The target was an anti-sigma factor antagonist from an Armatimonadota bacterium, of which the sequence shown may be a single domain.

Target sequence: MNFKMETHSIESEPPVIELEGEVDVYTAPQLKQQMINLLESGAKELIVDLTKVDYLDSTALGVLIGGLKRMREREGNMVLVCPSPRILRVFEITGLDKIFEIYHSLEDANESMGKESG

Starting binder, 73 residues: MSLFELYIAVLDALLDFPDDEDIMPAVQRAVRAFARYFVENPDDDEDEDDEDEIERRLEQALEELRRAKRRRR

The predicted pose of the binder on its target:
Amino acid sequence: MNFKMETHSIESEPPVIELEGEVDVYTAPQLKQQMINLLESGAKELIVDLTKVDYLDSTALGVLIGGLKRMREREGNMVLVCPSPRILRVFEITGLDKIFEIYHSLEDANESMGKESG
Amino acid sequence: MSLFELYIAVLDALLDFPDDEDIMPAVQRAVRAFARYFVENPDDDEDEDDEDEIERRLEQALEELRRAKRRRR
Repeated sequence: MNFKMETHSIESEPPVIELEGEVDVYTAPQLKQQMINLLESGAKELIVDLTKVDYLDSTALGVLIGGLKRMREREGNMVLVCPSPRILRVFEITGLDKIFEIYHSLEDANESMGKESG
Repeated sequence: MSLFELYIAVLDALLDFPDDEDIMPAVQRAVRAFARYFVENPDDDEDEDDEDEIERRLEQALEELRRAKRRRR
């Protein structure tokens, strides 16, 4: 399994969790913990970058929706970056594309969120 | 089974469904209804009438998906 997760935090921009590989029952707990860590450190905005993700299962979706809920409880927000049509299809099949704000690039996501940080 | 666990079960069954078949609209509506409810409601301030209806729709969706999978085999 070739799962990787890196977090990038640049001042004045939302932290970005970059994921690679498969997000499933075995790896989604790491994502959940990182979301919680960032929230506890005071993050109001969060970007989850799915650009290099090859697979998402129901557990991964559950972690993502739970993250969105936690951010909204603190009057924050969470958005996704998902340029892959195959992975975007997962959100379309479940109807969650109407729940998440999904962008095709990190550039677009940062533009959408940049004013909130300022 | 908690409402969230029921939701995950529906998602799991839906994602296991063949990609070349039509998405069952009632199942998709149930999934979206839960997602909106879950995200928009704090844990300690839930509307029980909405929760009961959402649970009923998710149970029906799961049953429909499982029946469709059995017919396929």

Both the structures and the binding outcomes described here were computed from predicted interfaces, and none has been measured.

The starting design served as the incumbent, the best design so far, against which each mutant was compared. The first mutant carried D12F. D12, in the binder's helix 1, made only marginal contact with the target's S58. The mutant ranked far worse, and the incumbent was kept. The model gave no trustworthy placement for F12, so its contacts cannot be read. A large, nonpolar ring probably suited the neighbourhood of a polar serine less well than a small, charged aspartate.

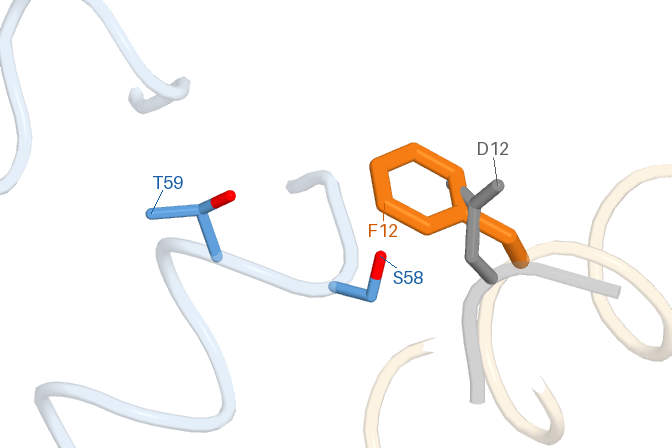
Close-up of D12F, with the old side chain in gray, the new one in orange and the target's S58 and T59 in blue. Here and below, any dashes link polar atoms that lie close in one sampled model; some don't hold up in repeat predictions, and the text doesn't count them.

The next mutant, L15Y, changed a helix 1 leucine that lay against D57, V90 and T94 of the target. By the model, it was far less likely to bind, and the incumbent remained. The predicted pose was again too uncertain to show where the new side chain went. Tyrosine is larger than leucine and brings a polar hydroxyl, either of which may have been unwelcome beside V90.

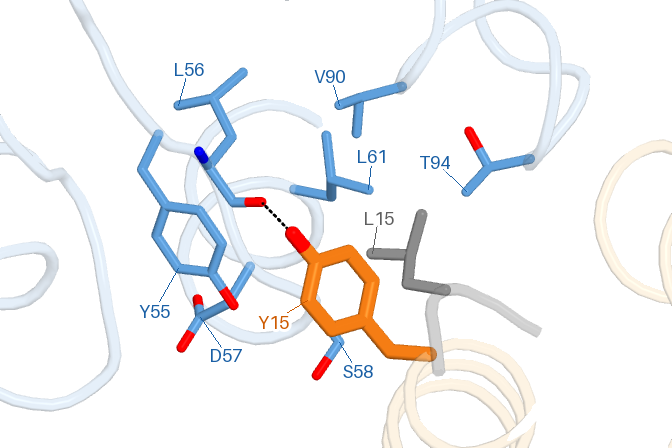
Close-up of L15Y, with the target's D57, S58, L61, V90 and T94 among the residues drawn.

L15F+D43Y returned to that leucine and also altered D43, a loop residue of the binder that formed a salt bridge with the target's K69 while sitting near the like-charged E73. The pair was predicted to bind worse than the incumbent, which stayed in place. F15 kept the contacts with D57, V90 and T94 and added S58 and L61, whereas Y43 only grazed E73. More contact at position 15 therefore did not bring a better rank. Loss of the salt bridge may have contributed, but the two edits cannot be separated here.

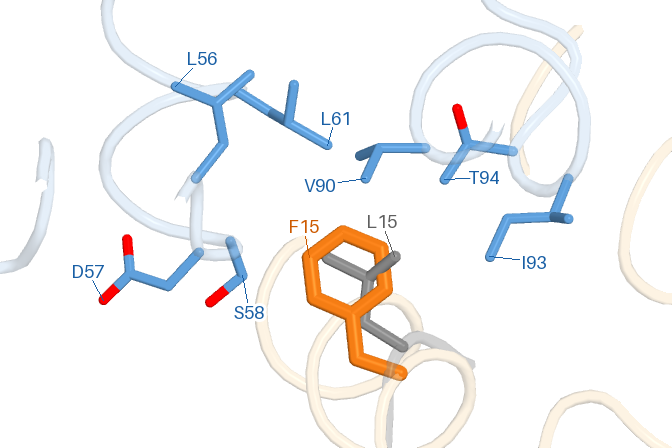
Close-up of L15F, with the target's D57, S58, L61, V90 and T94 among the residues drawn.

In A35W+D43K, the first edit replaced a small helix 2 alanine that touched the target's I99, and the second reversed the charge of D43, the partner of K69. This mutant ranked lower, leaving the incumbent unchanged. W35 reached G95 as well as I99, but K43 had no lasting contact, as might be expected of a lysine placed near another lysine. Elsewhere, L11 lost S58, I23 lost I93, and Q28 lost its hydrogen bond to the backbone of E92. The bulk of tryptophan may have disturbed these neighbours, though the pairing leaves this open.

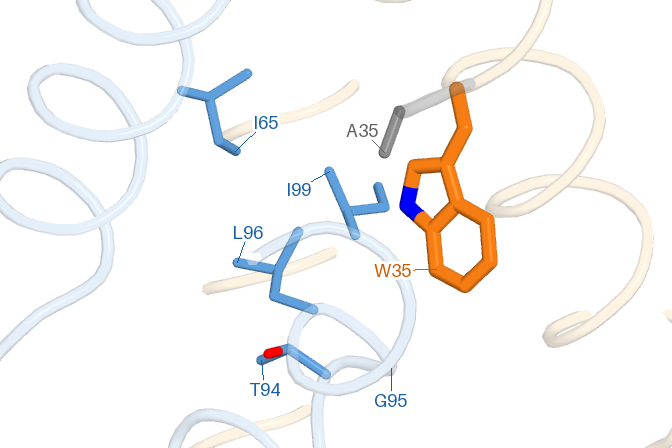
Close-up of A35W, with the target's I65, T94, G95, L96 and I99 drawn.

D43S tested the loop position alone, exchanging the aspartate that bridged to K69 for a small, neutral serine. The mutant was predicted to bind about as well as the incumbent, which was retained. S43 formed a hydrogen bond with the target's E73. Giving up the attraction to K69 may have been offset by removing the like charge near E73.

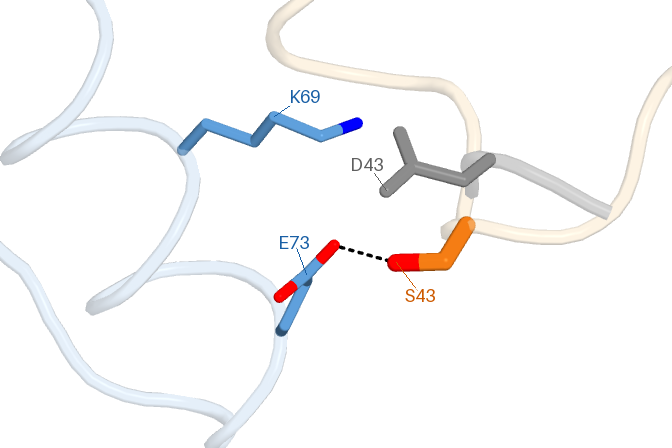
Close-up of D43S, with the target's K69 and E73 drawn.

R32S+V39Y changed two helix 2 residues: R32, which lay along G95 and K98 of the target, and V39, which contacted I65, L68 and R72. The pair was predicted to weaken binding greatly, and the incumbent held. No reliable pose emerged for either new side chain. Serine is too short to replace arginine's reach, and tyrosine is much bulkier than valine, so either edit could have done the harm.

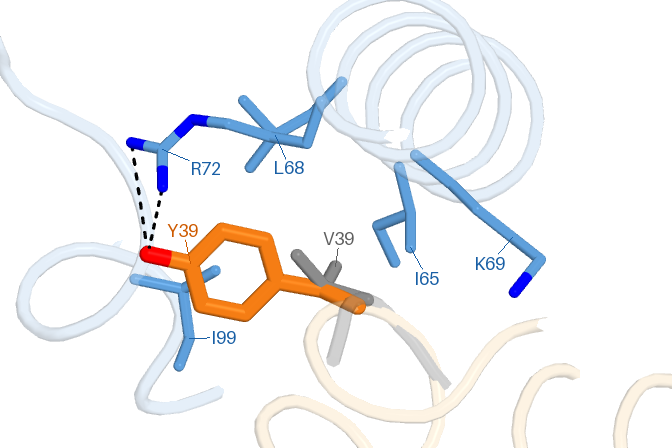
Close-up of V39Y, with the target's I65, L68, K69, R72 and I99 drawn.

L11F+R36Q combined a helix 1 leucine, in contact with the target's S58, L61 and T94, with a helix 2 arginine that rested on I99. It ranked far below the incumbent, which was not replaced. The placement of both new residues was left unresolved. The larger ring at position 11 may have fitted poorly, but the loss of arginine's length and charge at position 36 is an equally open explanation.

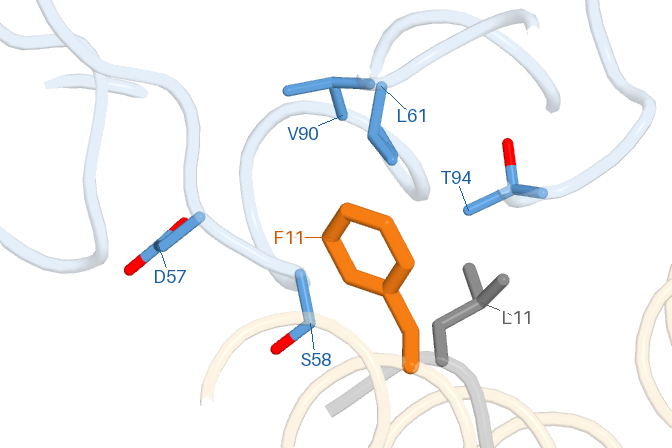
Close-up of L11F, with the target's D57, S58, L61, V90 and T94 drawn.

L14Y+V39W enlarged two residues at once: L14 of helix 1, which touched the target's I93 and T94, and V39 of helix 2, which touched I65, L68 and R72. By the model, this mutant was much less likely to bind, so the incumbent stood. Neither aromatic residue could be placed with confidence. Excess size is a plausible cause, at one position or both.

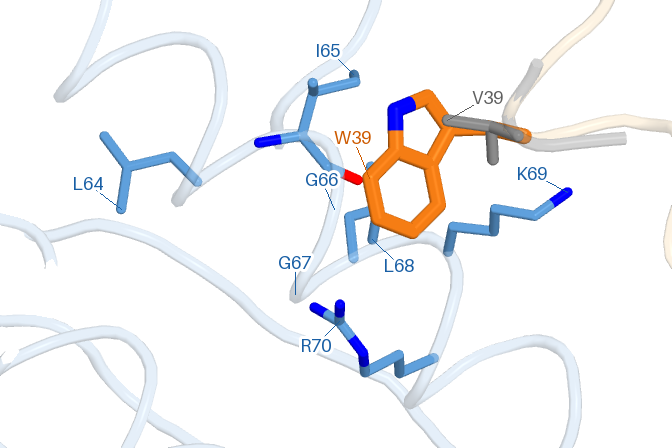
Close-up of V39W laid onto the earlier design's pose, with the target's I65, L68 and K69 among the residues drawn.

Q28D+D43Y altered the helix 2 glutamine whose side chain hydrogen-bonded to the backbone of the target's E92 and I93 and lay near G95, together with the loop aspartate that bridged to K69. The mutant ranked worse, and the incumbent was kept. Neither D28 nor Y43 held a steady contact, and L11 lost S58. An acidic side chain near the target's acidic E92 was probably unfavorable, although D43Y may also have played a part.

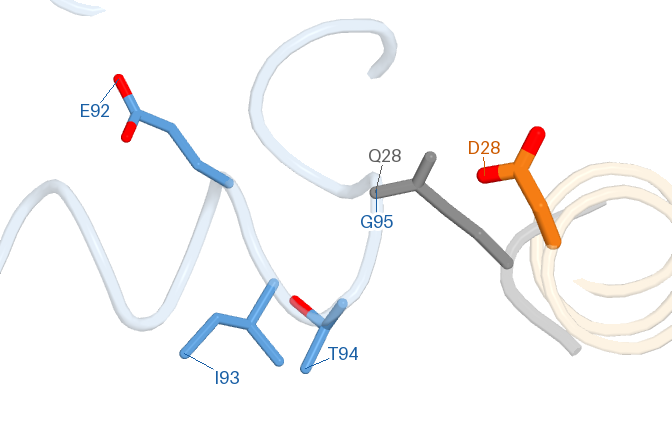
Close-up of Q28D, with the target's E92, I93, T94 and G95 drawn.

L11N+R32P placed a polar residue where L11 had met S58, L61 and T94 of the target, and a proline where R32 had met G95 and K98. It was predicted to bind worse than the incumbent, which therefore remained. N11 kept only S58, P32 touched G95 and I99, and I23 lost I93. Asparagine is a poor nonpolar partner for L61, and proline tends to disrupt helices; the contribution of each edit is unknown.

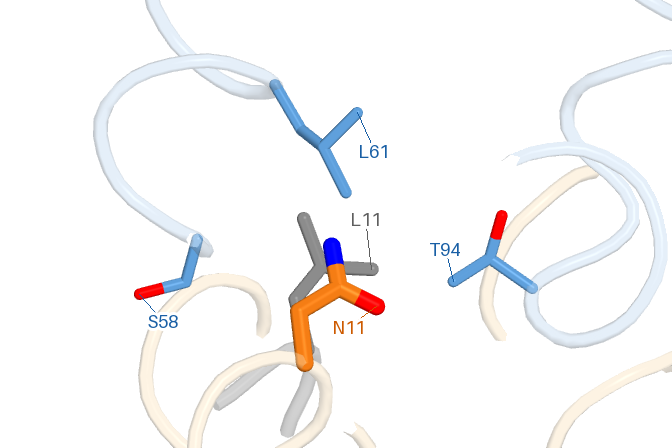
Close-up of L11N, with the target's S58, L61 and T94 drawn.

L14F, made alone, replaced the helix 1 leucine that rested on the target's I93 and T94. This mutant also ranked lower, and the incumbent did not change. F14 preserved both contacts, but I23 of the binder lost its own contact with I93. The larger ring may have crowded that neighbour.

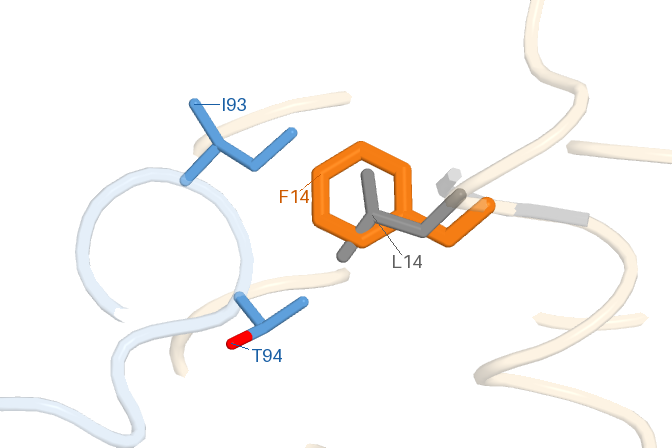
Close-up of L14F, with the target's I93 and T94 drawn.

A35K+F38M changed two helix 2 residues: A35, against the target's I99, and F38, which met I65 and K69 and also made a hydrogen bond to K69 through its own backbone. Binding was predicted to be much weaker, and the incumbent was retained. The model offered no dependable position for K35 or M38. A charged lysine is ill suited to a nonpolar isoleucine, and methionine lacks the aromatic ring, but the pair does not show which mattered more.

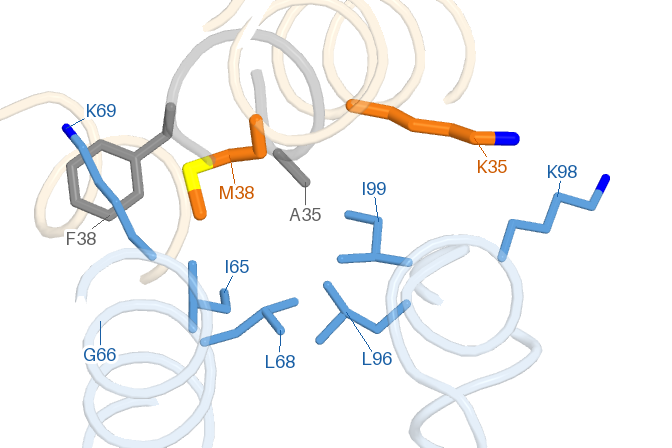
Close-up of A35K and F38M, with the target's I65, K69, K98 and I99 among the residues drawn.

Q28R revisited the glutamine that hydrogen-bonded to the backbone of the target's E92 and I93. The mutant ranked level with the incumbent, which stayed. R28 made only slight contact with E92 and I93, and I23 lost I93. Arginine's positive charge, favorable near E92, may have compensated for the weaker contacts.

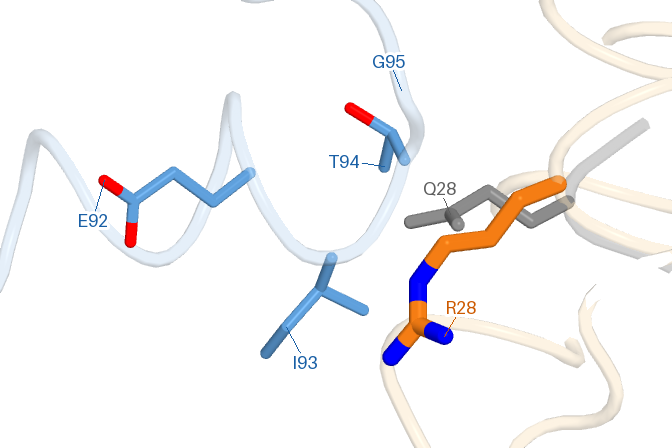
Close-up of Q28R, with the target's E92, I93, T94 and G95 drawn.

I8Y+F38Y put tyrosine at a helix 1 position that touched the target's S58 and at the helix 2 position that contacted I65 and K69. The mutant was less likely to bind, by the model, and the incumbent was left in place. Y38 kept every listed contact of F38, including the backbone hydrogen bond to K69. Y8 reached G62 as well as S58, while F4 lost G62. Tyrosine's size at position 8 may have displaced F4, though a cost from the added hydroxyl at position 38 cannot be excluded.

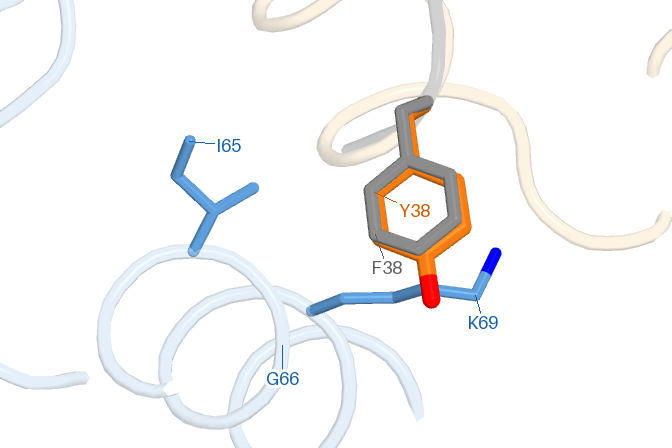
Close-up of F38Y, with the target's I65, G66 and K69 drawn.

L3I exchanged one nonpolar residue for another near the start of helix 1, where L3 had no steady contact with the target. It ranked better and became the new incumbent. I3 made no steady contact either, so the interface does not explain the gain.

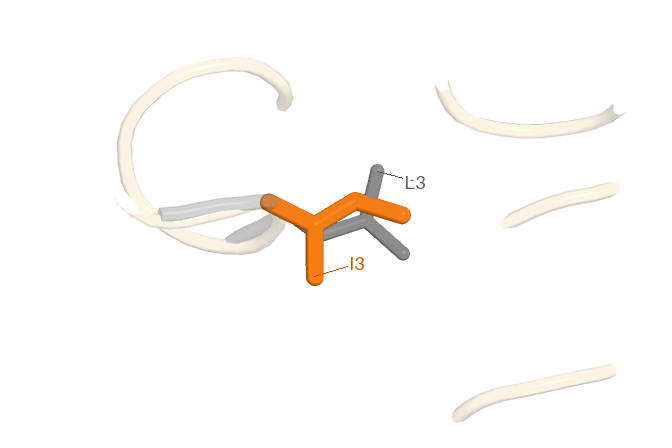
Close-up of L3I, with no target residue close enough to be drawn.

Y7F+M24L, added to L3I, changed a helix 1 tyrosine that lay against the target's I65 and a helix 2 methionine without steady target contact. The pair was predicted to strengthen binding, and both edits were carried forward in a new incumbent. F7 still met I65, and L24 remained without steady contact. Elsewhere, L11 gained L96, Q28 regained contact with G95, and R32 gained I99. Removing a polar hydroxyl beside isoleucine may have helped, but the share owed to M24L is unknown.

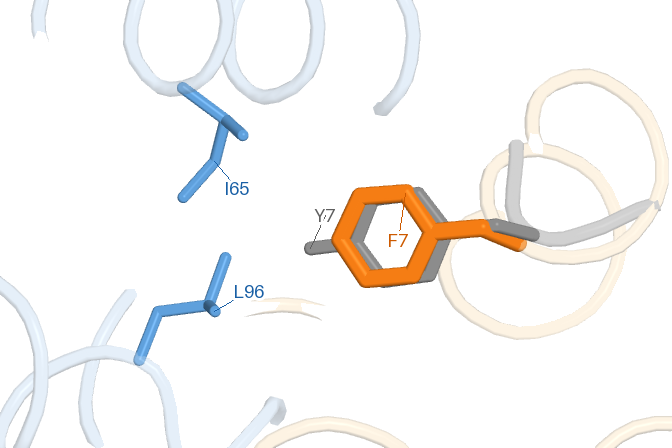
Close-up of Y7F, with the target's I65 and L96 drawn.

F7Y+P42A restored tyrosine at position 7, where F7 met the target's I65, and trimmed a loop proline that made slight contact with K69 and E73. The mutant ranked far worse than the incumbent, which was kept. Y7 touched I65 and L96 only weakly, and A42 had no steady contact. L14 gained I93, but L11 lost L96, N41 lost its backbone hydrogen bond to K69, and D43 lost its salt bridge there. The result agrees with a preference for phenylalanine at position 7, yet P42A may have loosened the loop.

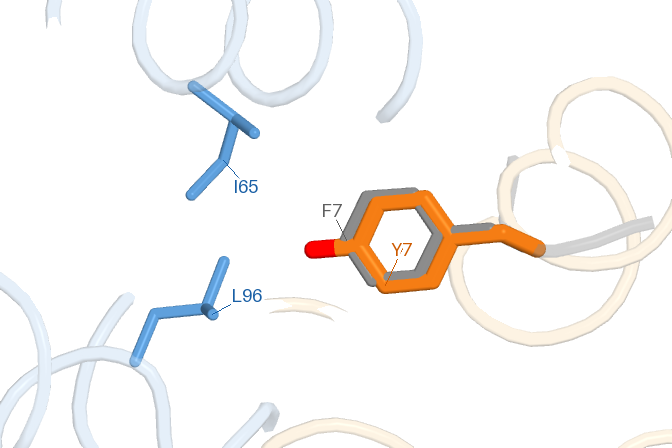
Close-up of F7Y, with the target's I65 and L96 drawn.

R36P+F38Q altered the helix 2 arginine resting on the target's I99 and the phenylalanine that met I65 and K69. By the model, binding was far less likely, and the incumbent stood. Neither replacement had a credible pose. Proline may have disturbed the helix, and polar glutamine is a weak substitute for an aromatic ring against I65; both explanations remain possible.

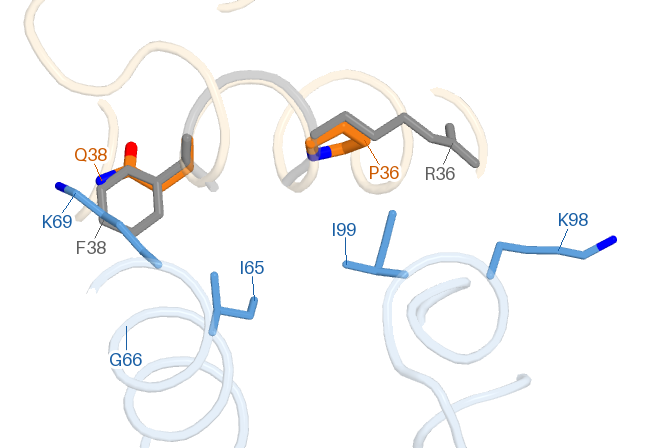
Close-up of R36P and F38Q, with the target's I65, G66, K69, K98 and I99 drawn.

I8V+V31I made two small nonpolar exchanges, at a helix 1 residue touching the target's S58 and a helix 2 residue touching L96. The mutant ranked better and replaced the incumbent. V8 kept S58, and I31 met T94 as well as L96. L14 gained I93, whereas L15 lost D57. The slightly larger isoleucine may have filled space near T94, but the effect of I8V was not isolated.

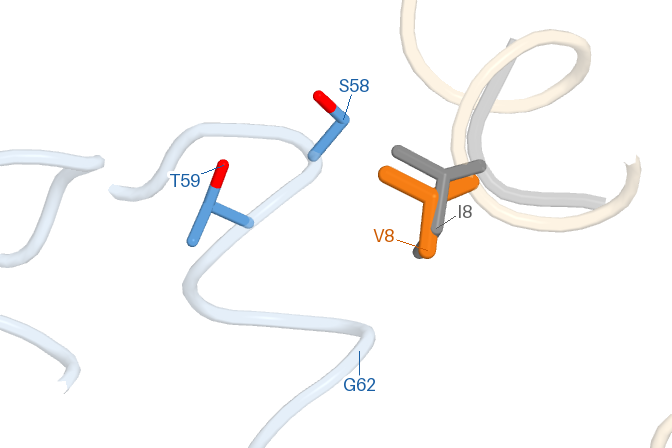
Close-up of I8V, with the target's S58, T59 and G62 drawn.

This mutant was the best design overall. It carried L3I, Y7F, I8V, M24L and V31I, and was predicted to bind far better than the starting design.

Final binder: MSIFELFVAVLDALLDFPDDEDILPAVQRAIRAFARYFVENPDDDEDEDDEDEIERRLEQALEELRRAKRRRR

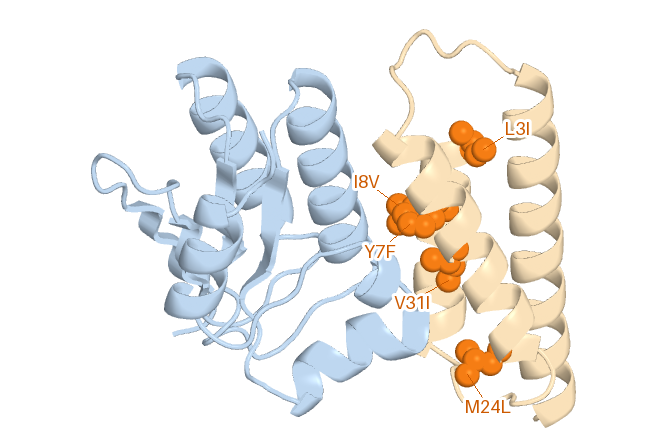
The whole final complex, with the target in pale blue, the binder in pale orange and the side chains that differ from the start as orange spheres.

Taken together, the predictions favored a binder with two largely nonpolar helix faces. On helix 1, F4, F7, V8, L11, L14 and L15 met the target's G62, I65, S58, L61, I93, V90, T94 and L96. Leucine was the best residue tried at 11, 14 and 15. Aromatic replacements there always ranked lower, although only L14F and L15Y were tested alone. D12 was best left small and acidic; in the final model it hydrogen-bonded to S58.

On helix 2, I31 suited T94 and L96, a small A35 suited I99, and F38 and V39 covered I65, L68, K69 and R72. No substitute tried at 35, 38 or 39 improved the rank, but each was tested only in a pair. The same doubt applies to R32 and R36, whose long, charged side chains lay near G95, K98 and I99. Proline at either position is best avoided.

Polar contacts at the edge appeared more tolerant. Q28 could become arginine, and D43 could become serine, with little predicted change, whereas an acid at 28 is a doubtful choice beside E92. The gains came with modest nonpolar exchanges, and L3I shows that a useful edit need not touch the target.